The target was the copper chaperone PCu(A)C from Bradyrhizobium.

Target sequence: MKVSRHLVALLLFTGALQSLPLQAQEVKAGDLVISQAWSRAAPRGAELASSYVTIENKGTAPDRLIGGATDIAEKLQIQQSSMVGGGLTLNPVAGGVTISPGDKVVLAPHGIHLTLSNLKAKMKKGTAVPMTLEFEKAGKITVSFDVLGAASTGPVAPKASAADGSRMKK

Starting binder sequence: SDDAGDTPDEIRMEQVEYLVQLLGTAAKPPGHVPTEKDFLFFKRVLRKNGVDASDEMTRAGIEEFFSAV

Structure prediction before any mutation:
């Protein structure tokens, strides 16, 4: 079936090499491990752009993501999107995001995410953007966010879609 | 500028991809199969935002976004 096709040959000989770019960079900040920081590409002047990150608390006390900032946008906020009657509704996450001891919190599309308001420059696919995240205990931590394609769902490259217009159906 | 070296069509396609992603994420569940209603909806959105995209560009953006999820 598919087991032999999932890059087994690559994995078998590269286990020690760690040259694979697929592994997300980790930033350690006190007891926190911050990883998989990425953003969807957005054009110049976009009013909204979304960024995502994974935060693990390896400590014994809770911490909380309470905000952030970046030079590329006027504002960075922690929000959750929801669908109401065919419209996007962005709701602030009051009090920020708690990361309990031993927990891993994943900010992702369709969930809690970082919203950049009023971009000052394009979020160009293939670049990286520094953003400062503010934690209640760990303080301000600068993290590099990889800019991926607009259709991306994570640090895994999106499939190259065939330009097959026949896939649209009523 | 950050658009330096991009052709007008490349800039236009980036705008299509952005608007489709923005509203597709908000409006449709994961795994949604796009329909002709979706095409007409996104076509209207693009026009409202001043994006002069061909039908071919619009369909390509829709297909790329919805096939990625």
């Amino acid at each position: 079936m598919k087991v032999s096709r999932h890059l087994v040959a690559l994995l078998l000989f590269t286990g020690a090499l760690q040259s694979l770019p697929l592994q997300a960079q980790e930033v350690k900040a006190g007891d926190l491990v911050i990883s998989q920081a990425w953003s969807r590409a957005a054009p110049r002047g976009a009013e909204l752009a979304s960024s995502y990150v994974t935060i693990e608390n390896k400590g014994t006390a809770p911490d909380r993501l309470i905000g952030g900032a970046t030079d590329i946008a006027e504002k960075l906020q922690i929000q959750q999107s929801s669908m109401v009657g065919g419209g996007l509704t962005l709701n602030p996450v009051a009090g920020g995001v708690t990361i309990s001891p031993g927990d891993k919190v994943v900010l992702a599309p369709h969930g809690i995410h970082l919203t950049l308001s009023n971009l000052k420059a394009k979020m160009k696919k293939g670049t990286a953007v520094p953003m400062t995240l503010e934690f209640e205990k760990a303080g301000k931590i600068t993290v590099s966010f990889d800019v991926l394609g607009a259709a991306s769902t994570g640090p895994v490259a999106p499939k190259a879609s065939a330009a097959d217009g026949s896939r649209m159906k009523k | 500028s950050d658009d330096a070296g991009d052709t007008p069509d490349e800039i236009r396609m980036e705008q299509v991809e952005y608007l489709v992603q923005l509203l597709g994420t908000a409006a449709k569940p994961p795994g949604h199969v796009p329909t002709e209603k979706d095409f007409l909806f996104f076509k209207r959105v693009l026009r409202k935002n001043g994006v002069d995209a061909s039908d071919e560009m619009t369909r390509a953006g829709i297909e790329e976004f919805f096939s990625a999820v």

All structures and binding outcomes described here were computed, and none was measured.

## R59W

The substitution R59W, in the binder's third helix, came out far behind the starting design in the prediction. R59 had rested against target M168, whereas the mutant could not be placed reliably on the target. A rigid indole may have fitted poorly where a flexible arginine had lain.

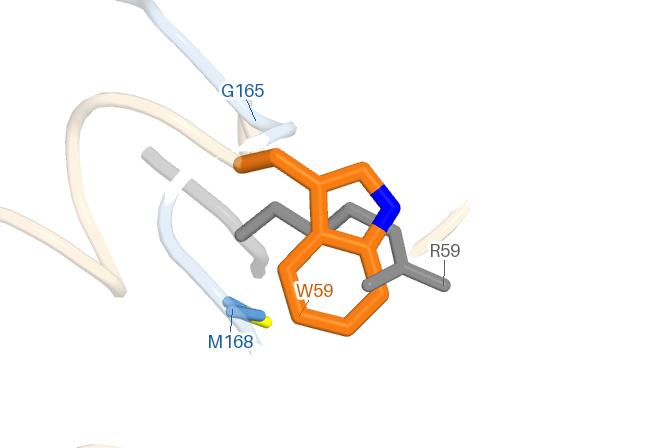
R59W overlaid on the earlier pose near target G165 and M168, with the old side chain gray, the new one orange and target residues blue. Throughout, dashed lines are the polar contacts of just the one model drawn; the description keeps to bonds found in a majority of the models.

## K28F/V69Q

K28F/V69Q was computed to be strongly favorable relative to the start. Binder K28 had only grazed target H110, and F28 found no steady partner. At the binder's C terminus, V69 had brushed target T153, while Q69 hydrogen-bonded to target R40 and the backbone of A151. The amide's new bonds were a plausible source of the gain, although the pose shifted and neither substitution was tested alone. Both were carried forward.

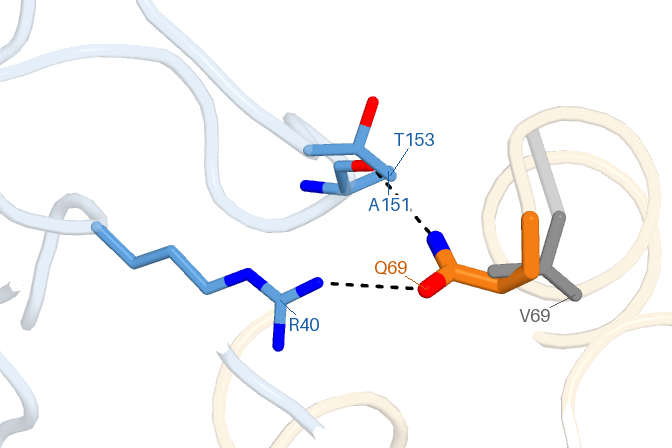
V69Q with target R40, A151 and T153.

## Q69N

Q69N came out level with the best design so far. Although a methylene shorter, asparagine kept the hydrogen bonds to target R40 and the A151 backbone, while binder A68 lost its packing against A151. The amide appeared to matter more than the length of its tether. Q69 was retained.

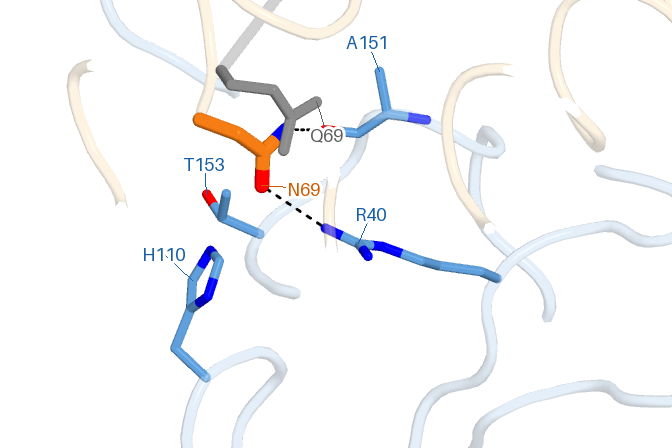
Q69N beside target R40, H110, A151 and T153.

## T25D/A27K

In the first helix, T25D/A27K left the prediction essentially unchanged and was not adopted. T25 had hydrogen-bonded to target R40 and lain against P109; D25 formed a salt bridge with R40 and both bonded to and packed against target H110. However, binder Q21 lost its hydrogen bond to R40, and K27 exchanged alanine's packing on target M83 for a faint contact with G86. The gains and losses may have cancelled.

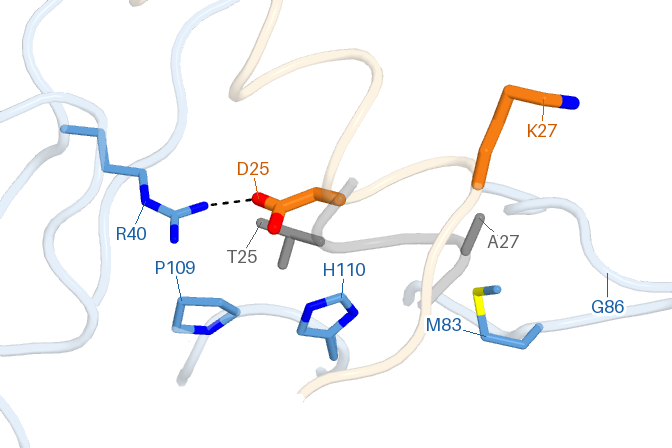
T25D/A27K with target R40, M83, G86, P109 and H110.

## Q15M/F65L

The mutant Q15M/F65L fell behind the best design so far in the prediction. In the first helix, M15 packed against target P43, which glutamine had scarcely reached, and in the third, L65 took over phenylalanine's contact with target A151. Binder T25 gained a backbone hydrogen bond to target H110 and binder E64 met A151, but binder D2 and D3 lost their hold on target K122. That loss may have contributed, though this mutant could not separate the two substitutions.

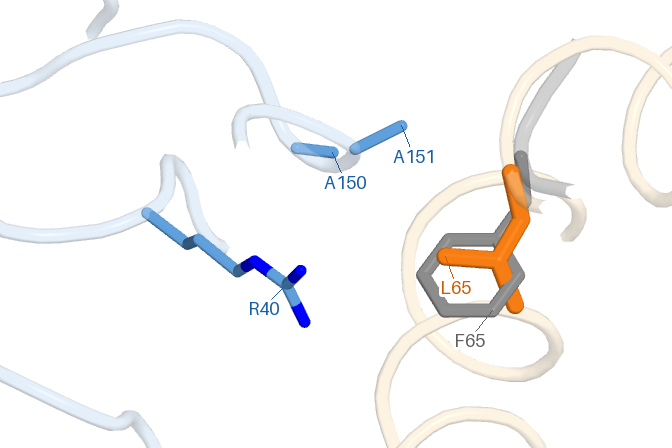
F65L near target R40, A150 and A151.

## Q69H

Q69H was computed to be strongly unfavorable. Histidine lay against target T153 and made neither of glutamine's hydrogen bonds, to target R40 and the A151 backbone. The ring probably could not present its polar atoms where the amide had, and a new backbone hydrogen bond between binder T25 and target H110 evidently did not compensate.

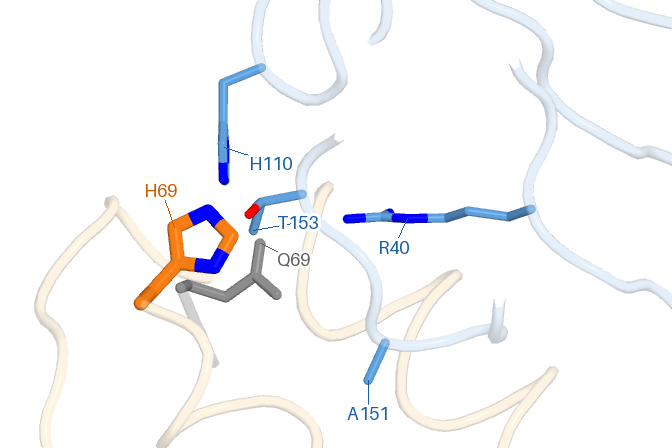
Q69H among target R40, H110, A151 and T153.

## Q21D

With Q21D in the first helix, the binder came out far behind in the prediction. Q21 had hydrogen-bonded to target R40 and packed against A150, and the mutant had no dependable binding mode. A carboxylate might seem a natural partner for arginine, but aspartate is shorter, costlier to desolvate and less suited to a helix, any of which could have outweighed the attraction.

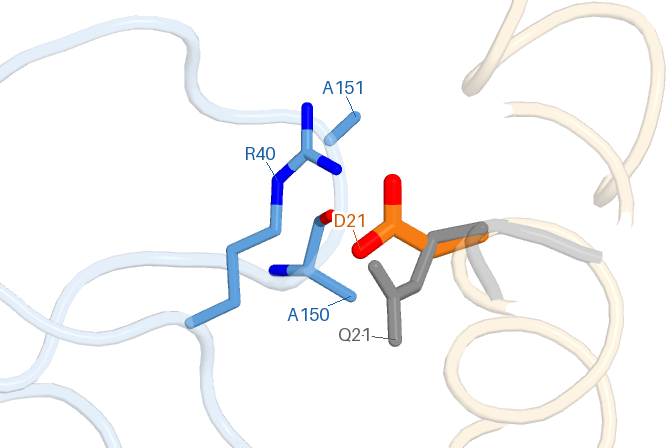
Q21D overlaid on the earlier pose, with target R40, A150 and A151.

## E14D/A26E

The first-helix pair E14D/A26E was computed to be highly unfavorable. D14 preserved the salt bridge that E14 had made with target K122. A26 had sat against target L88, whereas E26 only skimmed S81, M83 and L88, and the binder shifted. A charged group probably suited this nonpolar patch poorly, although the shorter acid at position 14 may also have contributed.

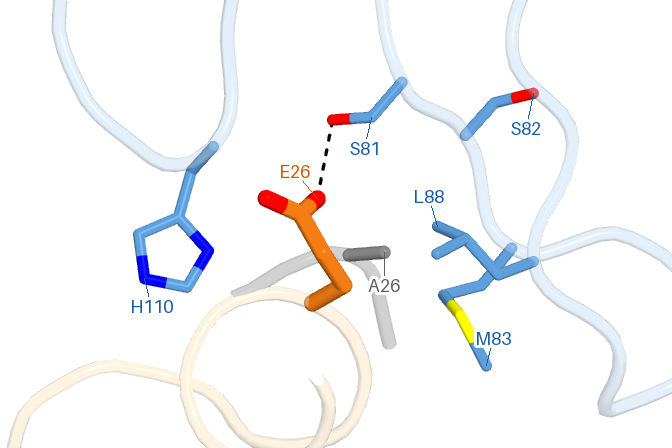
A26E with target S81, S82, M83, L88 and H110.

## D2T/F65L

The prediction put D2T/F65L far behind the best design so far. In the binder's N-terminal loop, D2 had formed a salt bridge with target R44 while packing against K122 and bonding to its backbone; F65 had covered target A151. No reliable pose emerged for the mutant. Neutral threonine could not have kept the salt bridge, but its share of the loss was uncertain because F65L accompanied it.

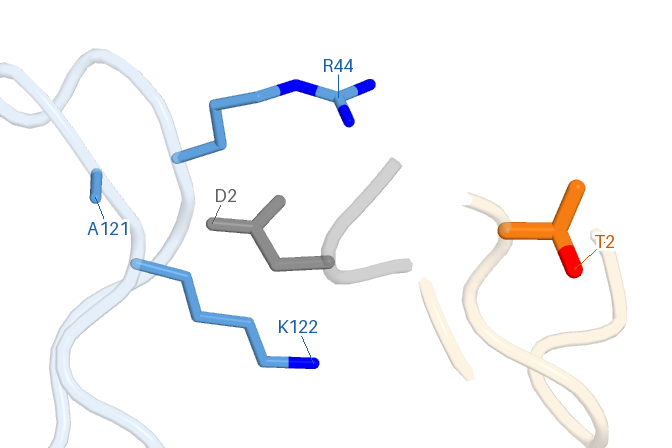
D2T superimposed on the earlier pose, with target R44, A121 and K122.

## Q21N/F65Y

Q21N/F65Y was computed to be unfavorable. N21 gave up glutamine's hydrogen bond to target R40 and instead bonded to the backbone of target A150 and A151, packing against both. Y65 stayed on A151, and binder T25 gained a backbone hydrogen bond to target H110. The shorter amide's new partners may have been a poor exchange for R40, although a cost from the tyrosine hydroxyl could not be excluded.

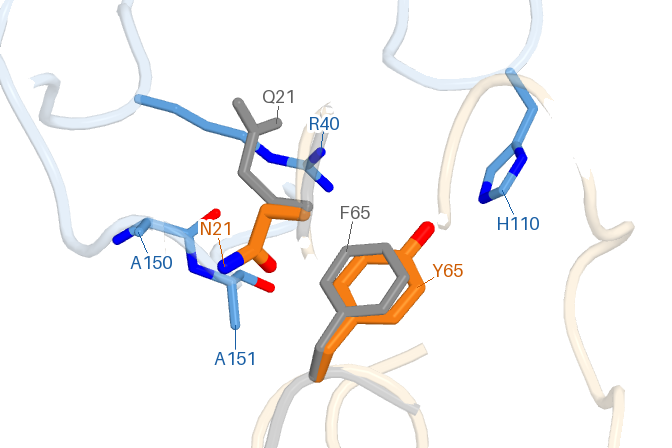
Q21N/F65Y with target R40, H110, A150 and A151.

## D2E/A27F

D2E/A27F came out behind in the prediction. E2 kept the negative charge but hardly reached target R44, losing aspartate's salt bridge there and its contacts with target K122. F27 made only glancing contact with target M83, G86 and L88, where alanine had packed against M83, and the pose moved. Either larger side chain may have disturbed a close fit.

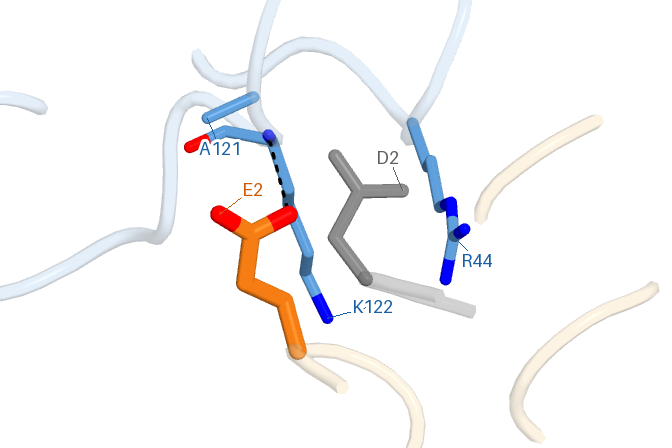
D2E beside target R44, A121 and K122.

## A26Q/A68Q

Replacing two alanines, in A26Q/A68Q, was computed to be very unfavorable. A26 in the first helix had rested on target L88 and A68 in the third on target A151, and the mutant could not be positioned with confidence. One or both sites probably lacked room for a longer, polar side chain.

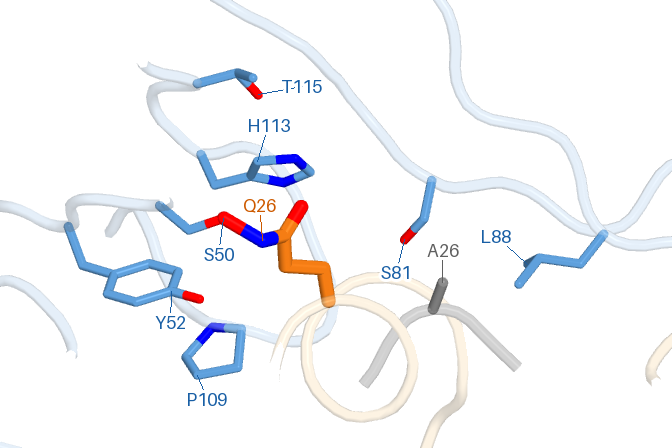
A26Q with target residues including Y52, S81, L88 and P109.

## F65L

On its own, F65L came out far behind in the prediction. Leucine still touched target A151, but binder Q69 lost its hydrogen bond to that residue's backbone, while binder T25 gained a backbone bond to target H110. The phenyl ring may have helped to position the binder's C terminus. F65L could thus have accounted for the D2T/F65L result by itself, and the milder loss with Q15M/F65L suggested that M15 had partly offset it.

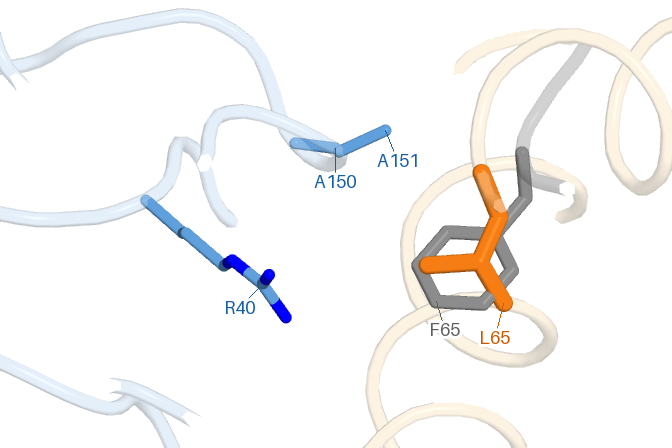
F65L with target R40, A150 and A151.

## T25Y/P30N

For T25Y/P30N, the computed effect was strongly unfavorable. Y25 spread across target P109 and H110 but lacked threonine's hydrogen bond to target R40. In the loop after the first helix, N30 kept proline's packing against H110 and added a hydrogen bond to it. The pose shifted, and tyrosine's bulk, the missing bond to R40 or the loss of proline's rigidity could each have been responsible.

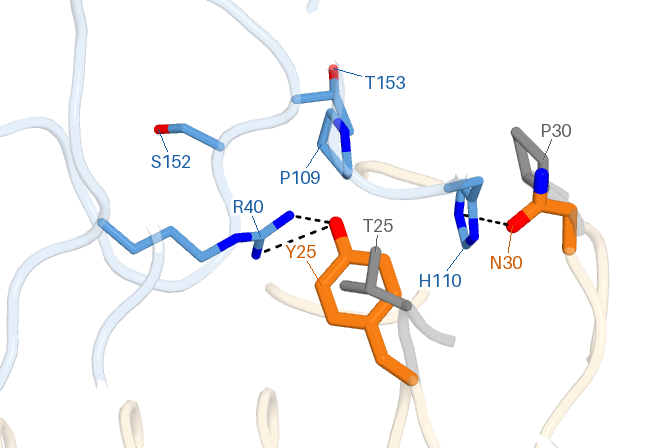
T25Y/P30N with target R40, P109, H110, S152 and T153.

## F65H

F65H came out neither ahead nor behind in the prediction, and F65 was kept. Histidine only brushed target R40 and A151, where phenylalanine had packed on A151, and binder E14 gained contact with target P43. Leucine had preserved the packing on A151 yet fared far worse, so that contact did not explain the results. A flat aromatic ring may have mattered more than hydrophobicity.

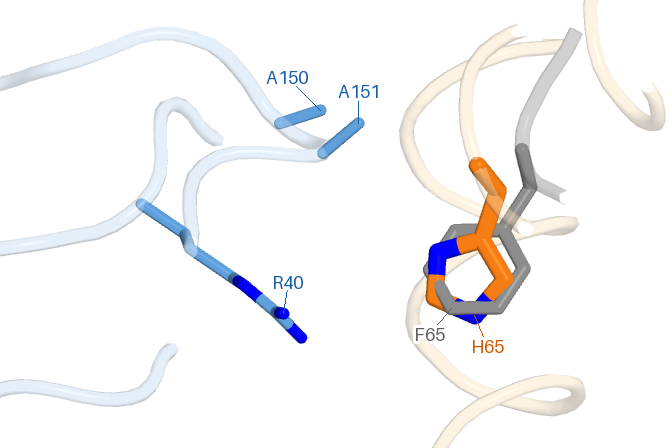
F65H near target R40, A150 and A151.

## L23V

L23V, in the first helix, came out ahead in the prediction and was carried forward in the best design so far. Neither leucine nor valine made steady contact with the target, so the contacts offered no explanation. The smaller, branched side chain may have acted indirectly, through the binder's own packing.

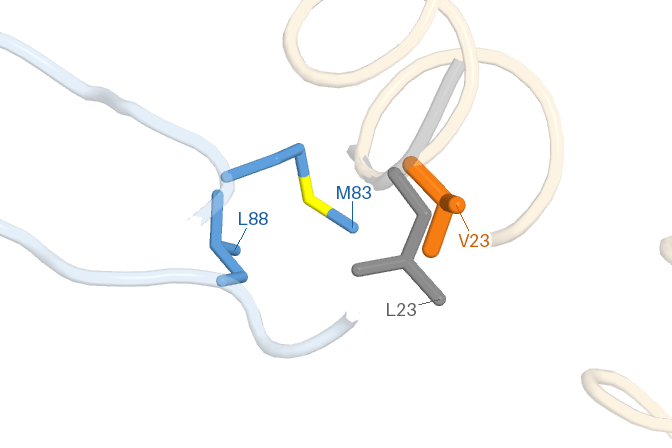
L23V with target M83 and L88.

## Q69M

Made in the design carrying V23, Q69M was computed to be strongly unfavorable. In this background Q69 hydrogen-bonded to the backbone of target A151, though no longer to R40, and M69 merely grazed target H110 and T153. Methionine has a similar reach but no amide, which again pointed to the value of the backbone bond.

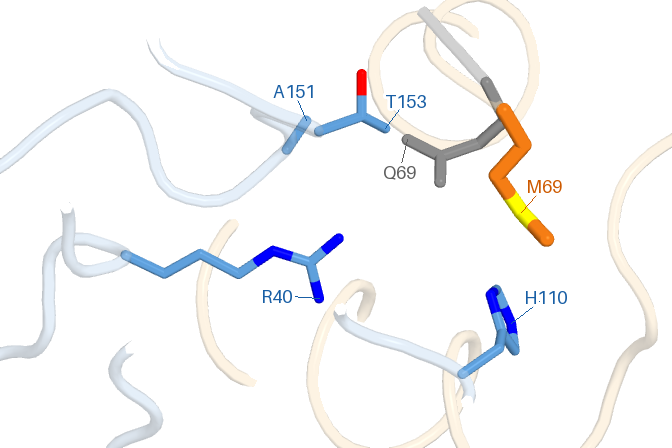
Q69M with target R40, H110, A151 and T153.

## What the predictions favored

The best design overall was L23V/K28F/V69Q, which came out far ahead of the start in the prediction and had a confidently modelled interface.

Final binder sequence: SDDAGDTPDEIRMEQVEYLVQLVGTAAFPPGHVPTEKDFLFFKRVLRKNGVDASDEMTRAGIEEFFSAQ

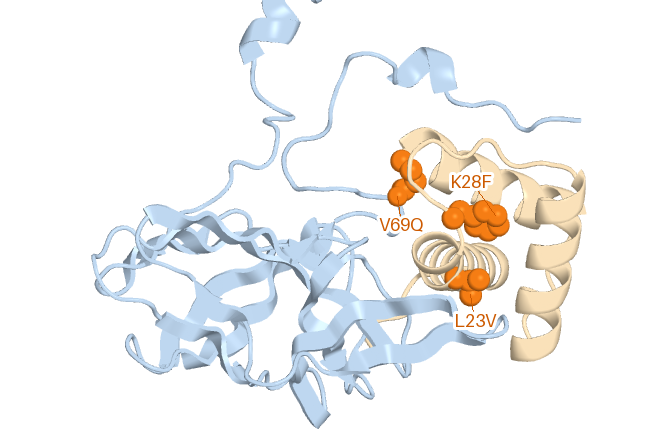
The final complex, with the target pale blue, the binder pale orange and the side chains that differ from the start as orange spheres.

The modelled interface paired the binder's acidic D2, D3, D6 and E14 with the basic patch of target R44 and K122. Binder Y18, which was never varied, packed against target A42, P43, A46 and L48 and bonded to the L48 backbone. Further along the first helix, the predictions favored polar side chains able to reach target R40, as Q21 and T25 did, and small nonpolar ones at positions 26 and 27 against target M83 and L88, followed by P30 against target H110. Much of that evidence came from paired substitutions.

Single substitutions spoke more clearly, favoring valine over leucine at binder position 23 and, beside target A151, phenylalanine or histidine at 65 and an amide at 69 able to bond to the backbone. They disfavored aspartate at 21, tryptophan at 59, leucine at 65, and histidine or methionine at 69, while the paired mutants cautioned against long polar side chains at 26. Added contacts alone did not ensure a better prediction, which seemed to depend more on side chains whose size and shape preserved the polar interactions around them.